# Fitting a minibinder to an aldo/keto reductase

Oily side chains and exposed backbone ask different things of a binder: the first need close nonpolar company, the second well-aimed hydrogen bonds. This site offers both, with charged residues nearby. It belongs to an aldo/keto reductase from Methanobacteriaceae, possibly just one domain of the enzyme. Every structure and outcome below comes from a model's calculations, and none was measured.

Target: MKKLGFGLMRLPLFDEGDYSSVNQDLVNQMVDLFMDNGFNYFDTGYVYLGGNSEKSFRKAVVERYSRDSYVIADKLPLFDFEDVGQMQVIFDKQLERCGVDYFDYYLLHNVSTMNSANFIKLIPLNLLGI

Starting minibinder: QVLEEIRIDFSPEEMRMFLLMLRVMSEGTGISIEELLKMPGVFALFDNDGNPVDLERGIAVITAEDEEDNIVTVTIDPPN

Backbone model:
Amino acid sequence: MKKLGFGLMRLPLFDEGDYSSVNQDLVNQMVDLFMDNGFNYFDTGYVYLGGNSEKSFRKAVVERYSRDSYVIADKLPLFDFEDVGQMQVIFDKQLERCGVDYFDYYLLHNVSTMNSANFIKLIPLNLLGI
Amino acid sequence: QVLEEIRIDFSPEEMRMFLLMLRVMSEGTGISIEELLKMPGVFALFDNDGNPVDLERGIAVITAEDEEDNIVTVTIDPPN
Repeated sequence: MKKLGFGLMRLPLFDEGDYSSVNQDLVNQMVDLFMDNGFNYFDTGYVYLGGNSEKSFRKAVVERYSRDSYVIADKLPLFDFEDVGQMQVIFDKQLERCGVDYFDYYLLHNVSTMNSANFIKLIPLNLLGI
Repeated sequence: QVLEEIRIDFSPEEMRMFLLMLRVMSEGTGISIEELLKMPGVFALFDNDGNPVDLERGIAVITAEDEEDNIVTVTIDPPN
């Protein structure tokens, strides 16, 4: 098992003050380098770059590589006032943003405070997609 | 604060890819490799047991042999 995956939390930006300014050509180049050398694990999150991380993953990977060639891990953002209905809305939006029918891994991501430890926990996708 | 050291033994292939990705991103953005190494989420990392590395709980110490059998060590500090 390889110990290195592609993180999409900090993508190249043309303007570091503008999360929509993703340098998609550079992201695509980095993805091609990563995939051409036998790596295939990608990590993104709902809040990353204001949603542009998930959209960039769609453009760089989903639109350009077959589904069985890569592994995608995404995360459920845990807000202070979440409920089950909101979780399903977020999950459906993540599938749409990423352009996939399923995630290979789906984690819990605590984003309710700036000073609390983030918690990452694996959630079986059948609990959310049933 | 006292942080645990998380050891990650890269293969030469993994270290080569790690350093190459850093170089490509650095050249394309103008951000130095030293600064990129302080930024969380540029990579997803797994420890020697295959568990995801949570850099908020520890310092990652990545080691590998280069192609000349020299030991290379890279340290990734937690954010903030």

In the starting model, the binder's first helix lay against target L4, F6, M30, L33, F34 and F39. Binder residues 40 to 46 ran alongside the target's backbone between K3 and R10. A script chose the edits, applying each set to the best design so far.

## Design 1: M17D, F18Y and T29K

These three edits in the first helix were predicted to make binding much weaker, and the model could not place the binder reliably. Binder M17 had nestled among target L4, L33, F34, N37 and F39, with F18 against target L4 and T29 against target P12. Burying aspartate's charge in that largely oily pocket would be costly, though the edits were not tested separately.

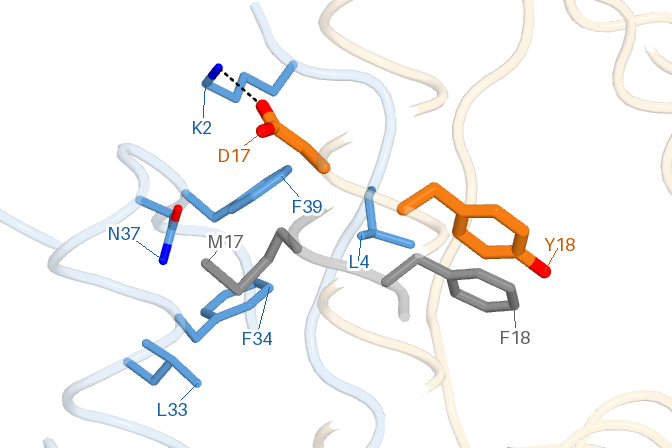
M17D and F18Y near target L4, L33, F34 and F39, with old side chains gray, new ones orange and target residues blue. The close-ups each come from a single predicted structure, whose polar contacts are dashed; the text counts only contacts that most of the models share.

## Design 2: E56H

With E56H, the modelled interaction got stronger, making this the best design so far. The glutamate in this binder loop had touched target N118, whereas the histidine found no lasting partner. The contacts do not explain the gain.

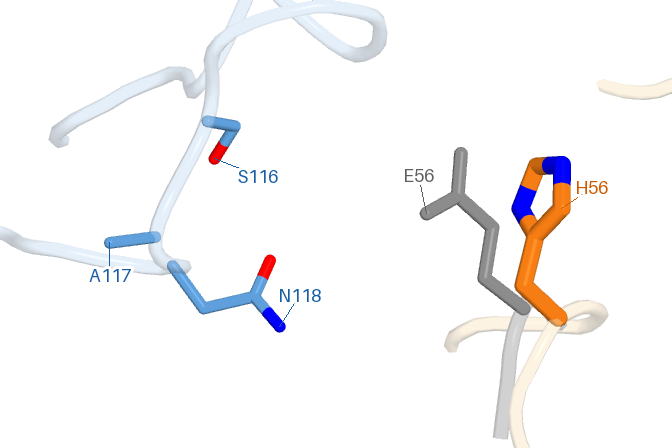
E56H beside target S116, A117 and N118.

## Design 3: V42F, P52Q and H56E

This trio of loop edits was expected to hurt. Binder F42 kept its backbone bond to target G7 and touched L11 as well as R10. Binder Q52 hydrogen-bonded to target Y41 and D43, and E56 met target M9. Despite the added contacts, the set was dropped; undoing the previous edit may have contributed.

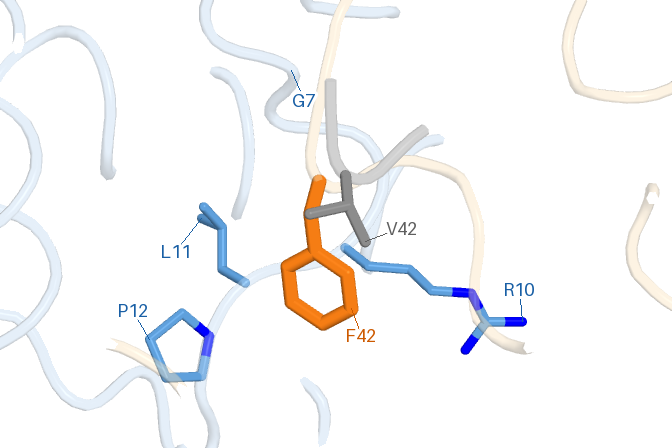
V42F near target G7, R10, L11 and P12.

## Design 4: F10L, E14Q and G41L

Together, these edits left the binder far less likely to bind, by the model, with no trustworthy pose. Binder F10 had covered target K3 and L4, E14 had hydrogen-bonded to the backbone of target K3, and G41 had paired with that of target M9. Losing a ring, a charge or glycine's flexibility could each have disturbed these contacts.

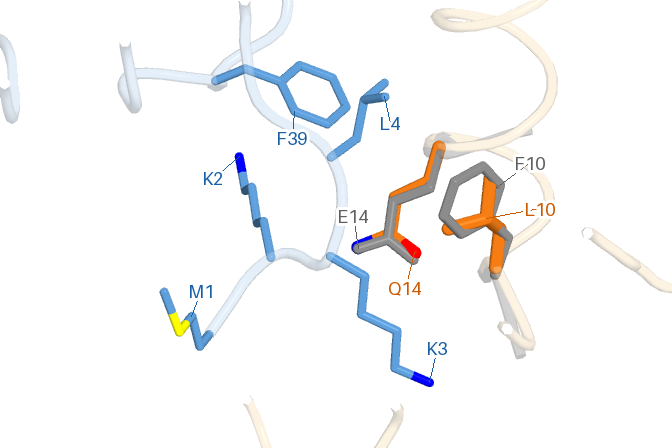
E14Q and F10L near target K2, K3, L4 and F39.

## Design 5: M39N

M39N left predicted binding about the same and was not kept. Like the methionine, the asparagine in this binder loop rested against target R10. It added a backbone hydrogen bond there, as did binder G41, but binder M21 lost touch with target M30. The gains and loss may have cancelled.

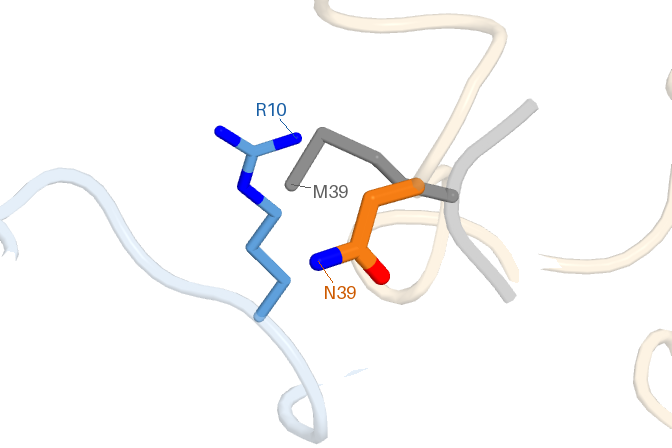
M39N beside target R10.

## Design 6: M21L, V24W and T29F

These helix edits were expected to produce a much weaker binder. Binder M21 had reached target F6, M30, L33 and F34, while the shorter, branched leucine reached only F34. Binder W24 spread over target L26, Q29, M30 and L33, and F29 over target R10, L11 and P12. Extra bulk may have fitted poorly, or failed to replace methionine's reach.

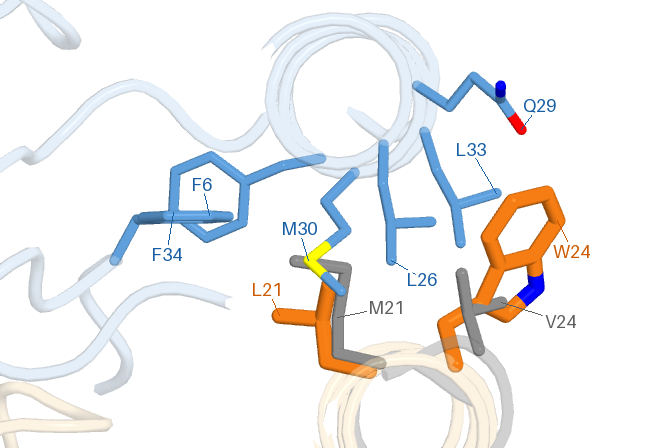
M21L and V24W near target F6, L26, M30, L33 and F34.

## Design 7: F10Y and N48D

The modelled interaction became much weaker with this pair of loop edits. Binder D48 formed a salt bridge with target K3, which the asparagine had only grazed, but binder Y10 lost the phenylalanine's contact with target L4. Perhaps the added hydroxyl pulled the ring off that nonpolar surface, though either edit could be responsible.

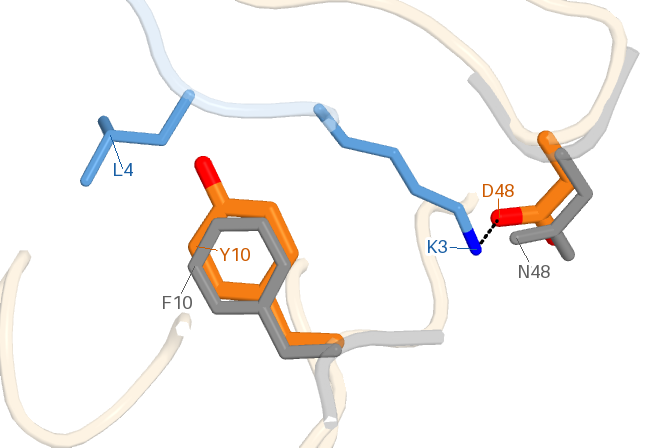
F10Y and N48D near target K3 and L4.

## Design 8: M39N, V42F and P52Q

This combination was predicted to bind more tightly and became the best design so far, with H56 retained. Binder N39 and G41 made backbone hydrogen bonds to target R10, while F42 lay against that arginine and stayed bonded to target G7. Binder Q52 only brushed target D43, L107 and I120. A better-seated loop is a plausible reason, although M39N had formed the same bonds alone without a predicted gain.

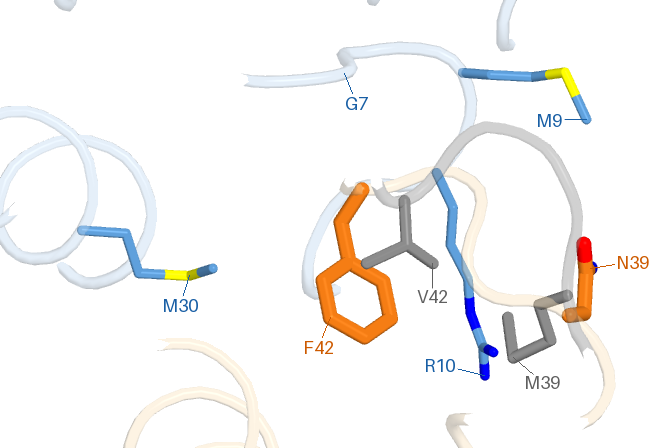
V42F and M39N near target G7, M9 and R10.

## Design 9: V24L and H56E

The model rated this pair less likely to bind. In the first helix, binder L24 pressed against target L26, Q29 and M30, where valine had made only glancing contacts, but binder L20 slipped off target L33. Binder H56 had by now settled against target N118, and the glutamate lost that contact.

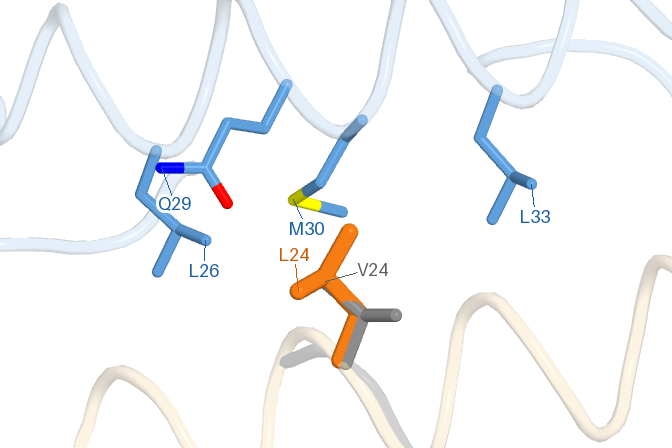
V24L near target L26, Q29, M30 and L33.

## Design 10: V24L

Alone, V24L made no real difference to predicted binding and was set aside. The leucine touched target M30 without apparent benefit, which points toward H56E as the liability in design 9.

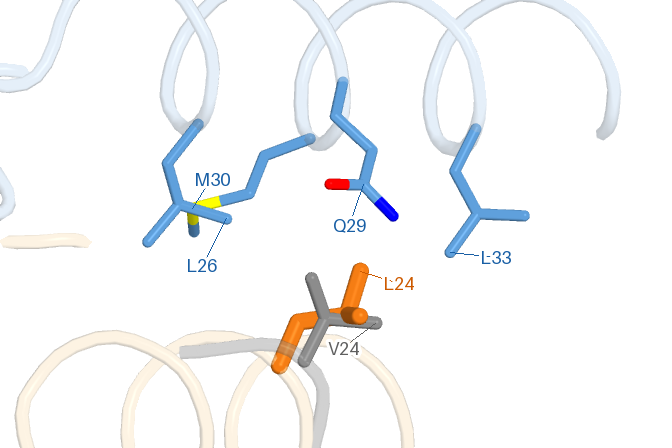
V24L beside target L26, Q29, M30 and L33.

## Design 11: H56E and D77Y

H56E with D77Y was predicted to bind more weakly. Binder position 77, in the last strand, had no regular target contact as either residue. Position 56 again let go of target N118.

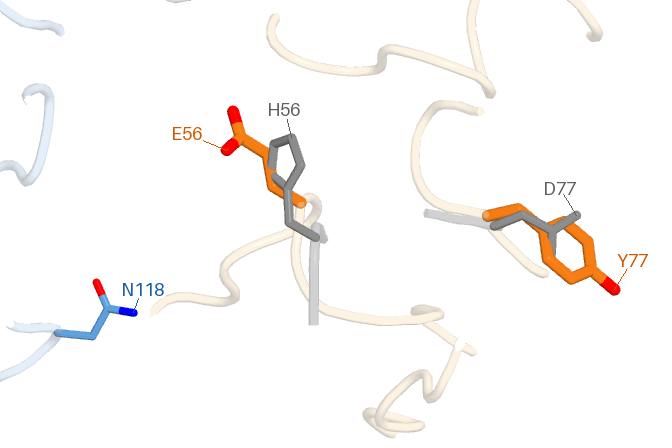
H56E and D77Y, shown with target N118.

## Design 12: H56E

By itself, H56E was expected to hurt. The histidine had rested on target N118, whereas the glutamate only skimmed target M9 and N118. This edit was therefore enough to account for the direction of designs 9 and 11, perhaps because its charge lacked a firm partner.

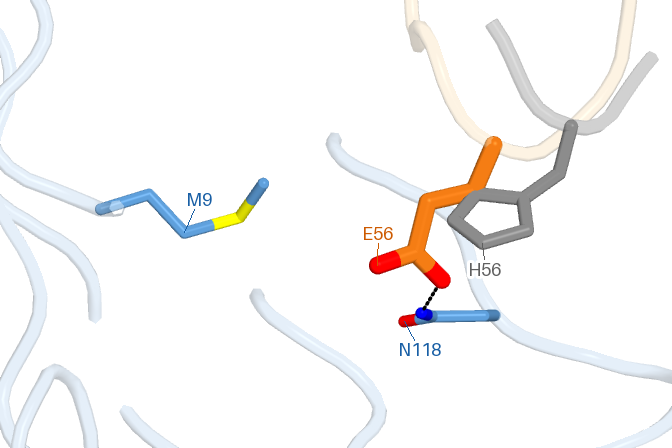
H56E near target M9 and N118.

## Design 13: R23K and H56E

With R23K and H56E, the modelled interaction got weaker. Neither arginine nor lysine at binder helix position 23 engaged the target, and binder E56 hovered near target M9 and N118. The result resembled H56E alone.

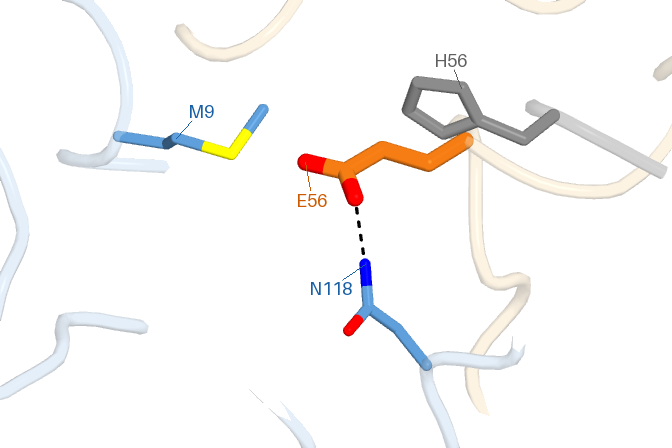
H56E shown with target M9 and N118.

## Design 14: N51D

Predicted binding was essentially unchanged by N51D, which was not carried forward. This binder loop position held no steady target contact before or after, so the new charge probably had little to act on.

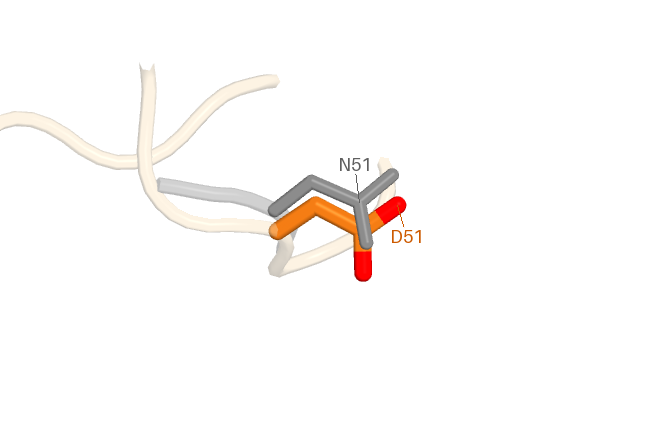
N51D, with no target residue close enough to draw.

## Design 15: E14R

E14R was expected to give a far weaker binder. The glutamate in the first helix had hydrogen-bonded to the backbone of target K3. Arginine bonded to the backbone of target K2 instead, and although binder E13 gained a salt bridge to that lysine, binder I8, D9 and F10 all lost their contacts with target K3. A long, positive side chain beside two lysines seems to have unsettled this whole edge.

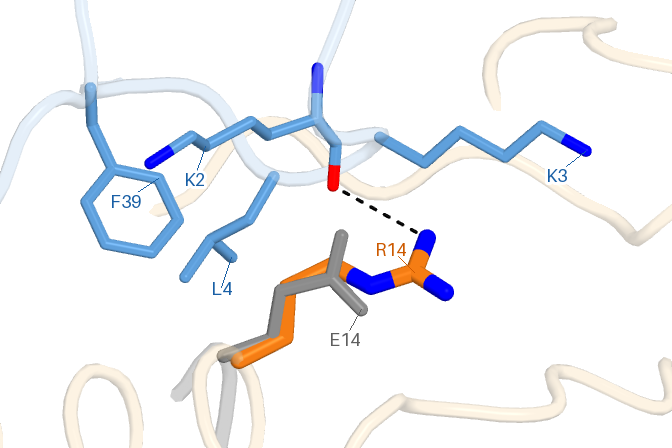
E14R near target K2, K3, L4 and F39.

## Design 16: E14D and I31L

These two conservative edits were predicted to weaken binding. Binder D14 kept the backbone bond to target K3 but no longer reached target F39, and binder L31 lost the isoleucine's loop contact with target E16. Either loss might matter, and a new bond from binder D54 to the backbone of target I120 did not appear to compensate.

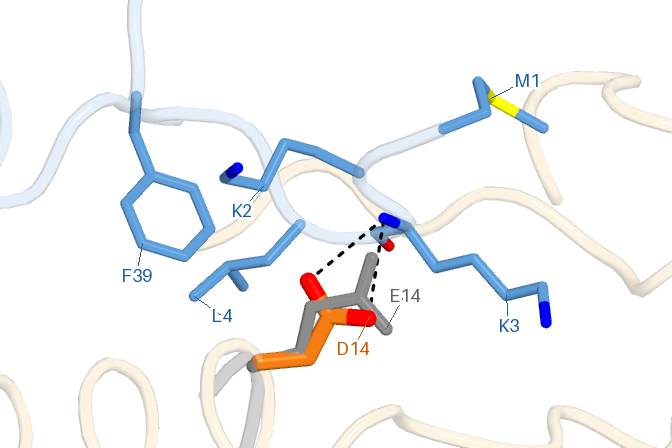
E14D near target K2, K3, L4 and F39.

## Design 17: H56I

H56I made the design less likely to bind, by the model. Isoleucine only grazed target N118, where histidine had sat closely. Simply removing the negative charge therefore seems insufficient to explain histidine's earlier advantage.

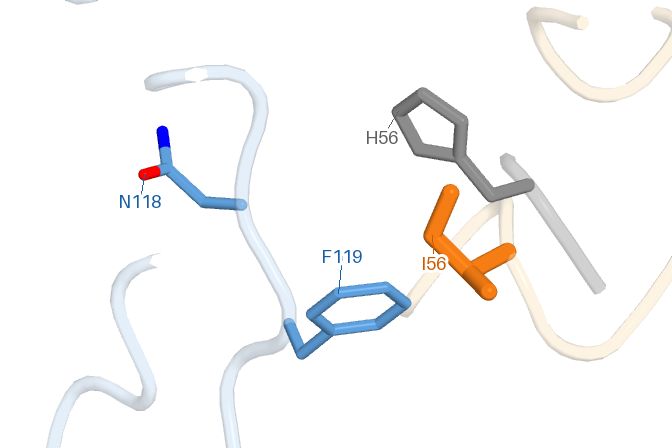
H56I beside target N118 and F119.

## Design 18: H56E and D69N

This pair was expected to be a stronger binder and became the best design so far. Binder E56 lay against target M9 and hydrogen-bonded to target Y48 and H109, giving its carboxylate two polar partners. Binder loop position 69 had no steady target contact before or after, yet D69N was the only difference from design 12. It may have acted indirectly, through charge or loop shape; it was never tried with H56.

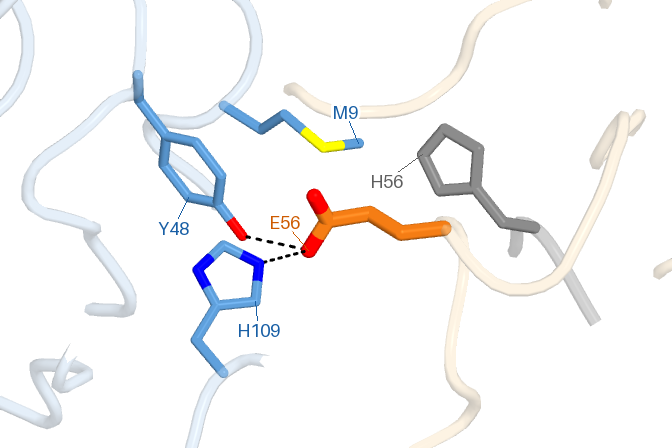
H56E near target M9, Y48 and H109, with the old binder laid onto the new pose.

## What the target wants

Design 18 was the best overall, with a confidently modelled interface and much tighter predicted binding than the start. It carried M39N, V42F, P52Q and D69N, with position 56 back at its original glutamate.

Final minibinder: QVLEEIRIDFSPEEMRMFLLMLRVMSEGTGISIEELLKNPGFFALFDNDGNQVDLERGIAVITAEDEENNIVTVTIDPPN

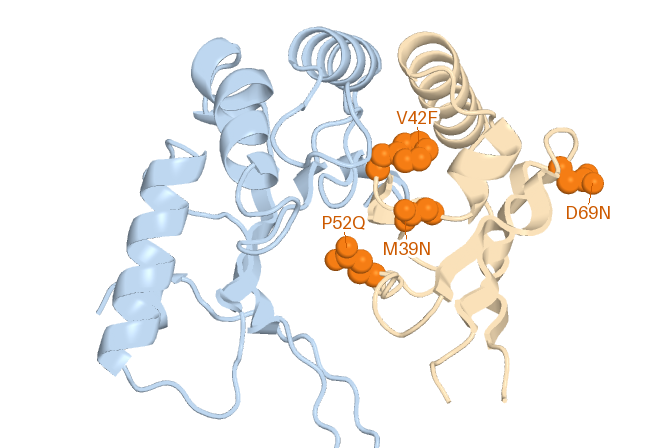
The final complex, with the target pale blue, the binder pale orange and side chains that differ from the start as orange spheres.

The predictions favor a nonpolar binder face, with F10, M17, F18 and M21 covering target L4, F6, L33, F34 and F39, although these positions were only edited in groups. Beside target K3, they favor glutamate at binder position 14. They also favor keeping the backbone pairing from binder G41, F42, A44 and F46, with N39 and F42 against target R10 and a polar Q52 within reach of target D43.

Binder position 56 depended on context: histidine was preferred alongside D69, while glutamate with N69 did best, bonding to target Y48 and H109. The predictions argue against a positive charge at binder position 14 and suggest caution with polar groups or extra bulk on the oily face. New contacts were a poor guide on their own, especially when established ones were lost.